# Editing a nanobody against a Rap1a immunity protein domain

The target was a Rap1a immunity protein domain-containing protein from Methylobacteriaceae.

Target sequence: MERVMRSVFAIALVLCASQSHAQSKLSDVKKASELSAMCQPAASEAQKSYLAGFVTGAADASVGKHICLKDAVSTQQLVETFCSYLKAHPKNLNRPGGLLLGLAFSEAWPCKQ

Starting nanobody, numbered sequentially rather than by an antibody scheme: EVQLVESGGGLVQPGGSLRLSCAASGVTGGVVRMGWFRQAPGKGREFVATHGDLDGDVRTNYADSVKGRFTISRDNAGNSVYLQMNSLRAEDTAVYYCLFEIEDPSSVFYPTPYWGQGTQVTVSS

Co-folded model of the target and the binder:
């Protein structure tokens, strides 16, 4: 019983550490085609939640650098802007999703400077 | 290292034309987008025009104030960008800056922006 508890605990710790390393760069993880699938009305709630987290996290990391959000821009507006961009640019769907997100948001919310 | 050199600025009368050039050297990644911004005295830098070509998906955008008068273009190699400015007005007087956005393989979230040093355009009678 104690030996089994130690093994289960060690496995859980390793998985947590591995999971943290796997999220170092958004663009290295997802292609635009994978994110485009999450834009579909039939996408699962998990996919919709992932997409919302993806665009919100990237926006937070990019404000003041490449995009300028002056007023409250809702998560829904971010998702709609990104998904509309993906639909408009099917030739780019094999590119990293983060690249297209950056391009989409810089067009929608450009920095004046 | 990427270096941008603008040229073609100068003094011109209203209604005249100028052609700006910007040459990039040291480019090791793919150029995603090119453009021109300008800054008039006492004002912030404002968008003028951009041209992007990603896998044959071409996007060209102009500020409303310059549509129909200015044309952005590039050479086939994609390392030079041009701005043809026709029907120039006094309000076009500004320092014009070129922009290149180049892919960074180590950080692909957004292409890295590079700015030129600027070239003065003065429209005065």
């Amino acid at each position: 019983m104690e030996r089994v508890m130690r093994s289960v605990f060690a496995i859980a710790l390793v998985l947590c550490a591995s999971q943290s390393h796997a999220q170092s760069k958004l663009s290295d993880v997802k292609k635009a085609s994978e994110l485009s699938a999450m834009c579909q009305p039939a996408a699962s709630e998990a996919q919709k939640s992932y997409l919302a987290g993806f665009v919100t996290g990237a926006a937070d990391a990019s404000v003041g650098k490449h995009i300028c959000l002056k007023d409250a821009v809702s998560t829904q507006q971010l998702v709609e802007t990104f998904c509309s961009y993906l639909k408009a640019h099917p030739k780019n769907l094999n590119r990293p999703g983060g690249l297209l997100l950056g391009l989409a948001f810089s067009e929608a919310w450009p920095c004046k400077q | 290292e990427v270096q941008l050199v603008e040229s073609g600025g100068g003094l011109v009368q209203p209604g005249g034309s100028l052609r700006l050039s910007c040459a990039a050297s040291g480019v090791t990644g793919g150029v995603v987008r090119m453009g021109w911004f300008r800054q008039a005295p006492g004002k912030g830098r404002e968008f003028v025009a951009t041209h992007g070509d990603l896998d044959g998906d071409v996007r060209t955008n102009y500020a409303d104030s310059v549509k129909g008068r200015f044309t952005i273009s590039r050479d086939n190699a994609g390392n030079s960008v041009y701005l043809q400015m026709n029907s120039l007005r006094a309000e076009d007087t500004a320092v014009y800056y070129c922009l290149f956005e180049i892919e960074d393989p180590s950080s692909v979230f957004y292409p890295t922006p590079y700015w030129g040093q600027g070239t003065q355009v003065t429209v005065s009678s």

Every structure and outcome here came from a prediction model, not from an experiment.

## Step 1: D57L

D57L, in CDR2, came out far behind in the prediction and was dropped. The binder's Asp57 had hydrogen-bonded to target His89 and rested against Lys91. A leucine side chain cannot form that bond, but the variant could not be placed reliably, so the cause remained uncertain.

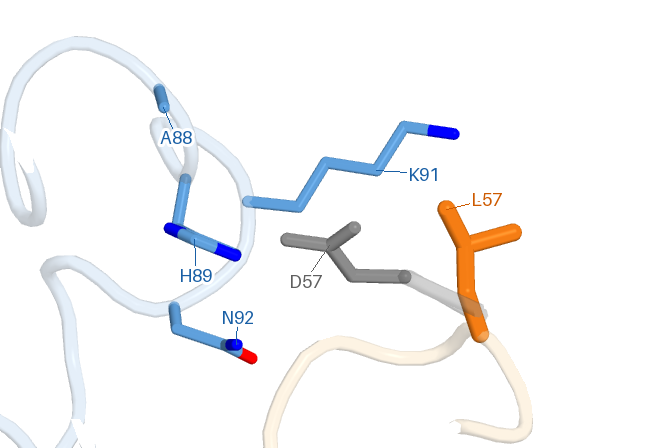
D57L, with the old side chain gray, the new one orange, and target Ala88, His89, Lys91 and Asn92 blue. In every panel, a dashed line is a polar contact in that particular model; a bond that most other predictions lack is treated as absent in the text.

## Step 2: V108L

The CDR3 edit V108L finished level with the parent sequence and was not kept. A backbone hydrogen bond from Val108 to target Leu99 gave way to a glancing contact with Gly98. The contacts did not explain why that loss was tolerated.

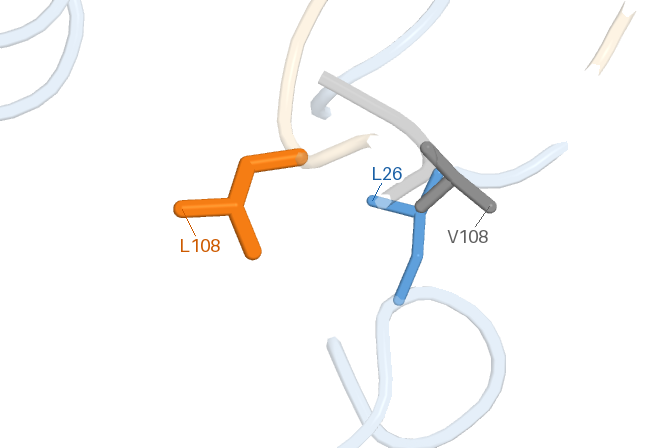
V108L near target Leu26, with the old binder overlaid on the new pose.

## Step 3: D57T

With D57T, the design fell far behind, so Asp57 stayed. Threonine is polar but uncharged, and it branches close to the backbone. As with leucine, no trustworthy pose emerged to show what became of the contacts with target His89 and Lys91.

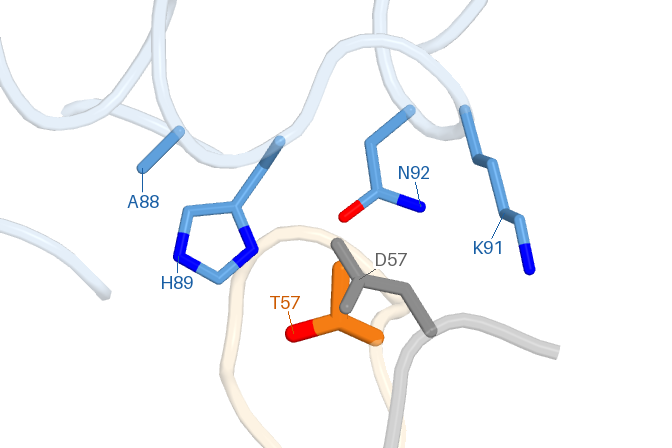
D57T overlaid on the earlier design's pose, near target His89 and Lys91.

## Step 4: P111F

P111F, in CDR3, came out far ahead in the prediction and became the parent sequence. Proline had touched only target Leu99, whereas phenylalanine also reached Gly102 and Leu103 on the same helix, plus the loop residue His66. The broad ring probably covered this largely nonpolar patch better.

The pose shifted too. Binder Arg33 gained contacts with target Leu103 and a salt bridge to Glu107, while binder Asp57 and Arg59 lost their hydrogen bonds to target His89.

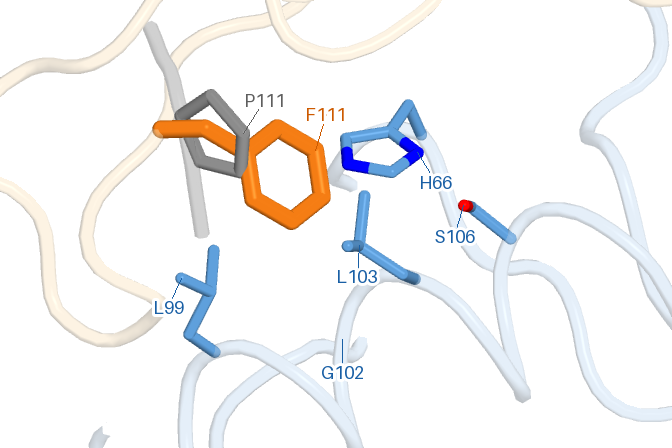
P111F among target His66, Leu99, Gly102 and Leu103.

## Step 5: S106Y, F109L and Y110P

Together, S106Y, F109L and Y110P put the design far behind and were discarded. Binder position 106 had no lasting contact either way. Leu109 kept target Ser62 and added Ile67, but lost Ala58 and Gly102. Pro110 gave up target Asp28 and Pro96 to sit against Gly98 and Leu99, and binder Arg33 lost its salt bridge. Removing neighboring aromatic rings may have hurt, though no single edit could be blamed.

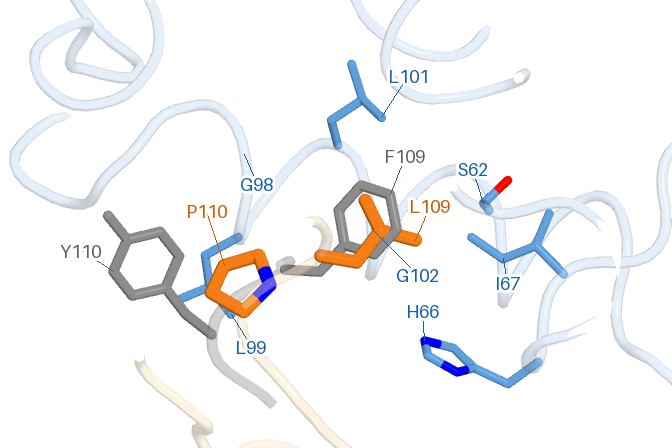
F109L and Y110P near target Ser62, Ile67, Gly98 and Leu99.

## Step 6: F109G

F109G landed far behind the parent sequence and was rejected. The ring had lain against target Ala58, Ser62 and Gly102, small helical residues that leave room for a bulky partner. Glycine only grazed Gly98 and Leu99, probably leaving that room unfilled.

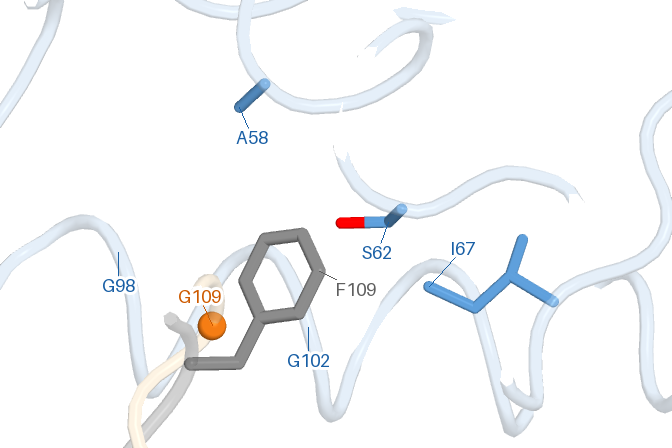
F109G with target Ala58, Ser62 and Gly102.

## Step 7: D55S, F109N and P113H

The prediction placed D55S, F109N and P113H far behind, and none was kept. In CDR2, Ser55 reduced a salt bridge with target Arg95 to a hydrogen bond. Asn109 hydrogen-bonded to target Ser62, His66 and the Gly98 backbone, while His113 touched His66 as proline had. The new polar bonds apparently could not replace the lost charge and ring, although these effects were not separated.

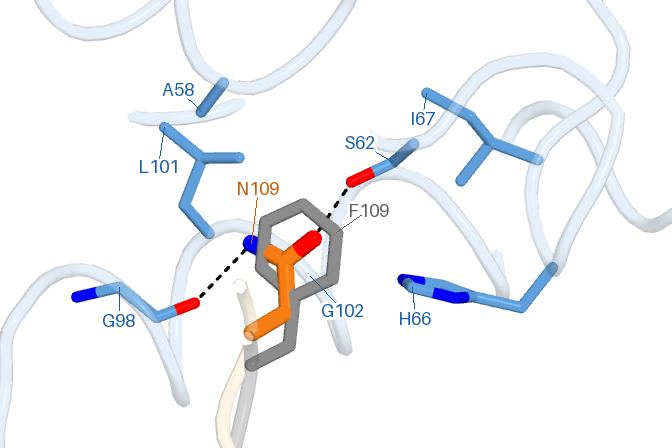
F109N near target Ser62, His66 and Gly98.

## Step 8: F111I

F111I came out about even, leaving Phe111 in place. Isoleucine retained only target Leu103 from the ring's patch, and binder Arg33 lost its salt bridge. Gains elsewhere may have compensated: binder Glu101 engaged target His66, and binder Phe109 reached target Ala61.

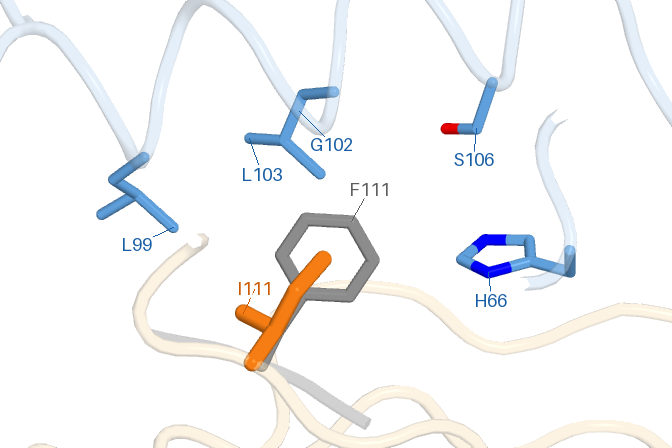
F111I with target His66, Leu99, Gly102 and Leu103.

## Step 9: F109S

F109S came out behind in the prediction and was dropped. Serine hydrogen-bonded to target His66 but abandoned the packing against Ala58, Ser62 and Gly102. As with glycine, the likely problem was missing nonpolar bulk, which a small polar group could not offset.

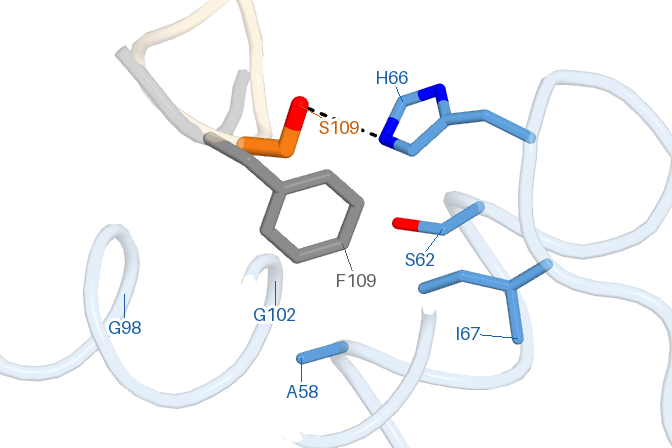
F109S near target Ala58, Ser62, His66 and Gly102.

## Step 10: P105G, Y110F and P113A

The CDR3 trio P105G, Y110F and P113A roughly tied with the parent sequence and was not adopted. Binder position 105 still had no steady partner. Phe110 kept target Pro96 and Leu99 while trading Asp28 for Val29 and Gly98, and Ala113 still met target His66. Largely preserved packing plausibly accounted for the tie.

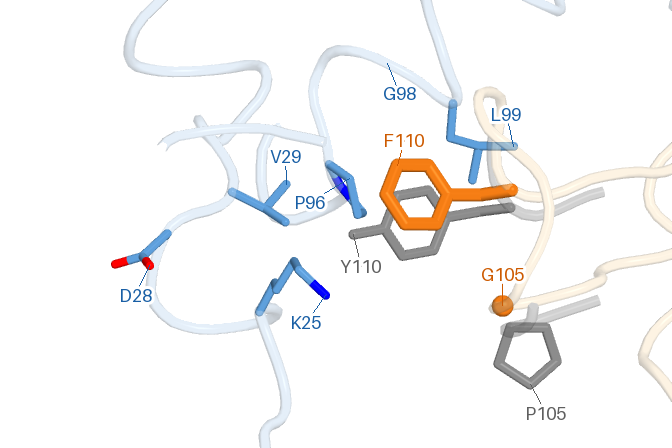
Y110F and P105G with target Lys25, Asp28, Val29, Pro96 and Leu99.

## Step 11: E101Y, V108L and Y110G

The CDR3 trio E101Y, V108L and Y110G came out ahead and was carried forward. Glu101 had hydrogen-bonded to target Ser106, while tyrosine lay against His66, Leu103 and Ser106. Leu108 reached target Leu26 and Ala61, where valine had lacked a steady contact.

Gly110 surrendered most of tyrosine's packing, and binder Arg33 lost its salt bridge. The new nonpolar contacts, perhaps helped by a more flexible loop, seemed to outweigh those losses. Credit belonged to the set, as V108L alone had made no difference in the starting design.

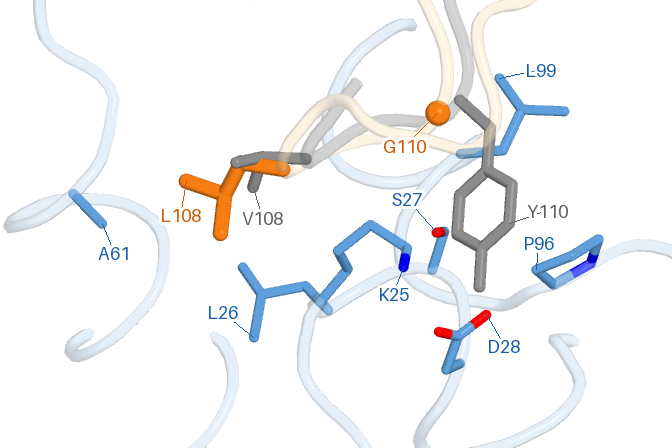
V108L and Y110G near target Leu26, Asp28, Ala61, Pro96 and Leu99.

## Step 12: D55S

On its own, D55S fell far behind and was rejected. Asp55 had formed a salt bridge with target Arg95, but serine merely brushed Asn92. Binder Leu54 also lost its backbone hydrogen bond to target Asn92, suggesting that the charge pair helped hold CDR2 in position.

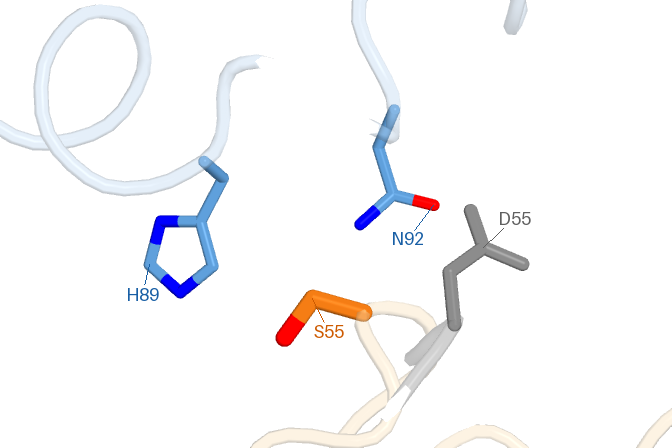
D55S near target His89 and Asn92, with the old binder overlaid on the new pose.

## Step 13: T112E

T112E, in CDR3, moved the design ahead in the prediction and joined the parent sequence. Threonine had made no lasting contact, whereas the longer, negatively charged glutamate formed a salt bridge with Lys65 in a target loop. The benefit probably came from adding that pair without sacrificing another contact.

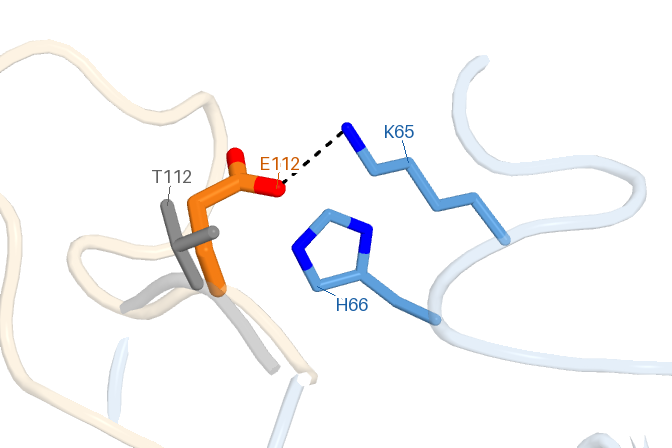
T112E beside target Lys65 and His66.

## Step 14: L108R

L108R made little difference to the prediction, and leucine stayed. Arginine kept target Ala61 but lost the packing against Leu26 and Ser62, along with a backbone hydrogen bond to Leu26. The backbone bond between binder Phe109 and target Leu99 also disappeared. These losses left the even outcome unexplained.

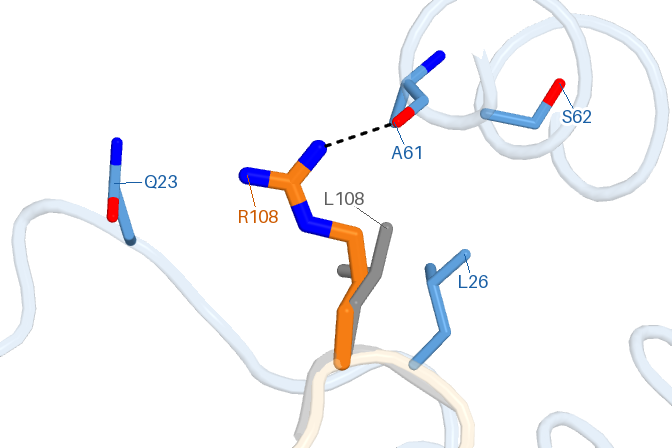
L108R with target Leu26, Ala61 and Ser62.

## Step 15: S106G

S106G ended neither ahead nor behind and was not kept. Both serine and glycine only skimmed target Lys25, so this CDR3 side chain appeared to contribute little. Binder Phe109 lost contact with target Ser62 at no evident cost.

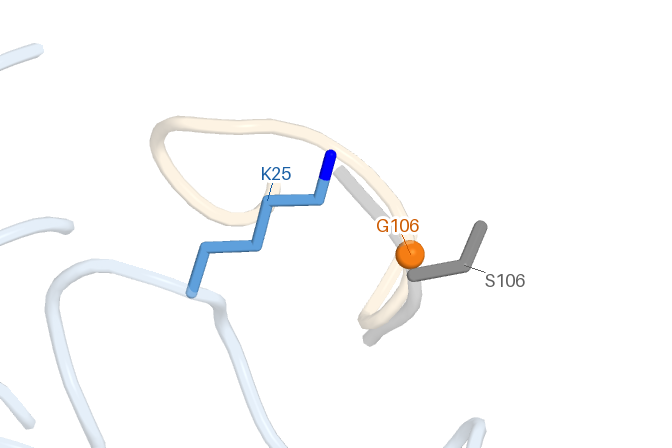
S106G beside target Lys25.

## Step 16: D55L, D57M and S107P

Combining D55L, D57M and S107P left the design far behind, and all were discarded. In the parent sequence, Asp55 had paired with target Arg95, Asp57 had leaned on target Lys91, and Ser107 had made only faint contacts. The variant had no dependable pose. Losing the Arg95 salt bridge was a reasonable suspect given D55S, but the other edits could have contributed.

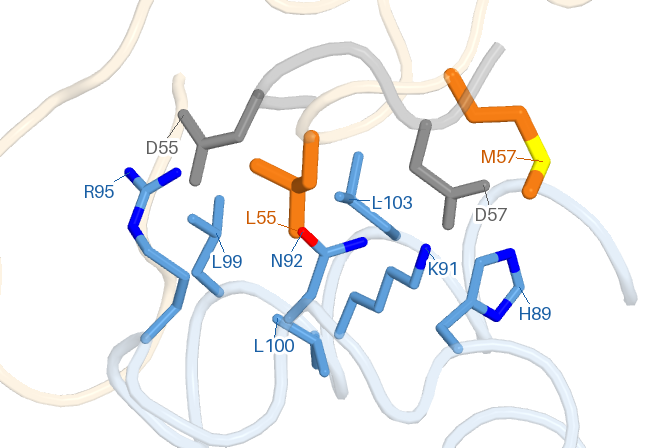
D55L and D57M near target His89, Lys91, Asn92 and Arg95.

## Step 17: R33Q

R33Q, in CDR1, came out behind, so arginine remained. Arg33 had rested against target Leu103 and hydrogen-bonded to its backbone and to Ser106. Glutamine scarcely reached Leu103, probably because it was too short to reproduce those bonds. A new salt bridge from binder Arg59 to target Glu107 did not make up the difference.

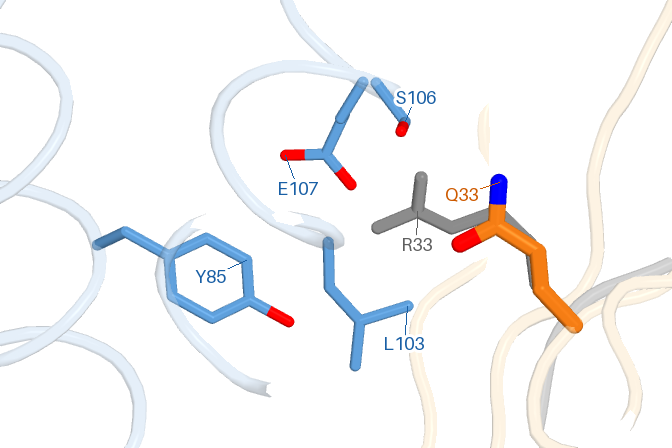
R33Q with target Leu103, Ser106 and Glu107.

## Step 18: D57A

D57A drew level with the parent sequence and was not adopted. Alanine preserved the contact with target Lys91, while binder Arg59 exchanged a hydrogen bond to the target's Ala88 backbone for a salt bridge with Glu107. The charge at position 57 therefore seemed dispensable here. Leucine and threonine may have suffered from their shape, or from being tested in the starting design, where Asp57 bonded to target His89.

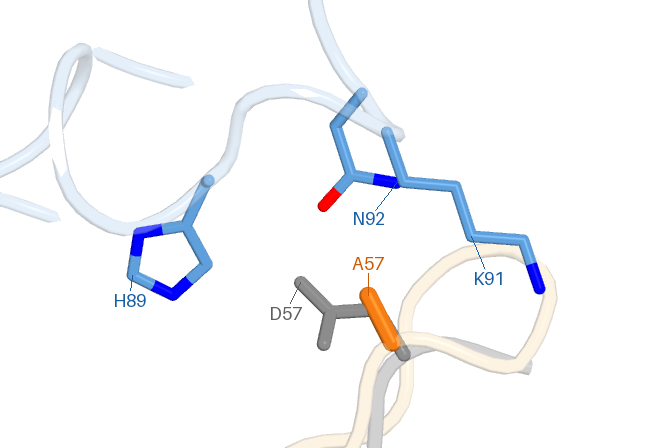
D57A near target His89, Lys91 and Asn92.

## Step 19: F111S

The prediction put F111S behind, and it was dropped. The backbone hydrogen bond to target His66 survived, but the packing against His66, Leu99, Gly102 and Leu103 vanished. Since isoleucine had been tolerated earlier, this position appeared to need nonpolar bulk more than a ring specifically.

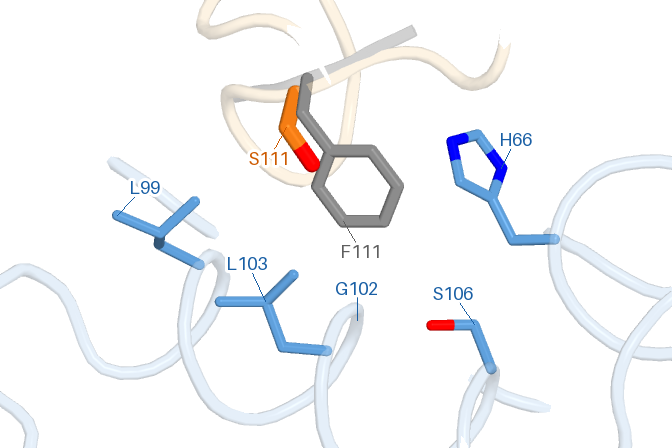
F111S among target His66, Leu99, Gly102 and Leu103.

## The final design

The best design was the parent sequence from step 13, carrying E101Y, V108L, Y110G, P111F and T112E, all in CDR3. It came out far ahead of the start in the prediction, with a confidently modelled interface.

Final sequence: EVQLVESGGGLVQPGGSLRLSCAASGVTGGVVRMGWFRQAPGKGREFVATHGDLDGDVRTNYADSVKGRFTISRDNAGNSVYLQMNSLRAEDTAVYYCLFYIEDPSSLFGFEPYWGQGTQVTVSS

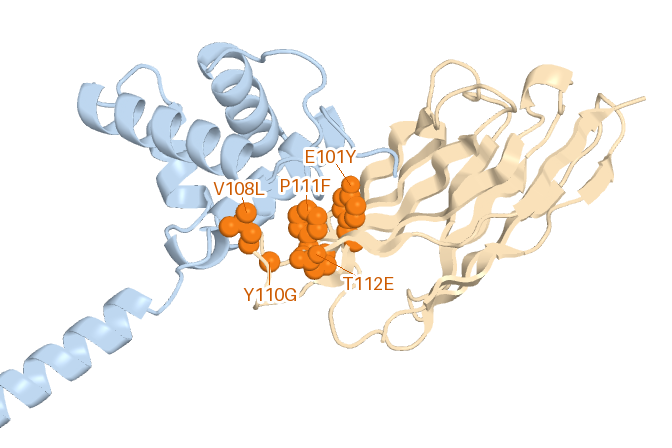
The whole final complex, with the target pale blue, the binder pale orange and the side chains changed from the start as orange spheres.

## What this target wanted from a binder

The predictions favored large nonpolar CDR3 side chains against the target's helices. Binder position 109 did best with phenylalanine over target Ala58, Ser62 and Gly102, and position 111 suited phenylalanine or isoleucine near target Leu103. The binder's Tyr101, Leu108 and Gly110 helped as a group.

Around that core, the predictions favored acidic binder residues facing basic loop residues: Asp55 for target Arg95 and Glu112 for target Lys65. They also preferred the long reach of binder Arg33 toward target Leu103 and Ser106.

The changes to avoid were small or polar side chains at binder positions 109 and 111, loss of the charge at 55, and glutamine at 33. Position 57 called for caution, accepting alanine in the final design but neither leucine nor threonine at the start.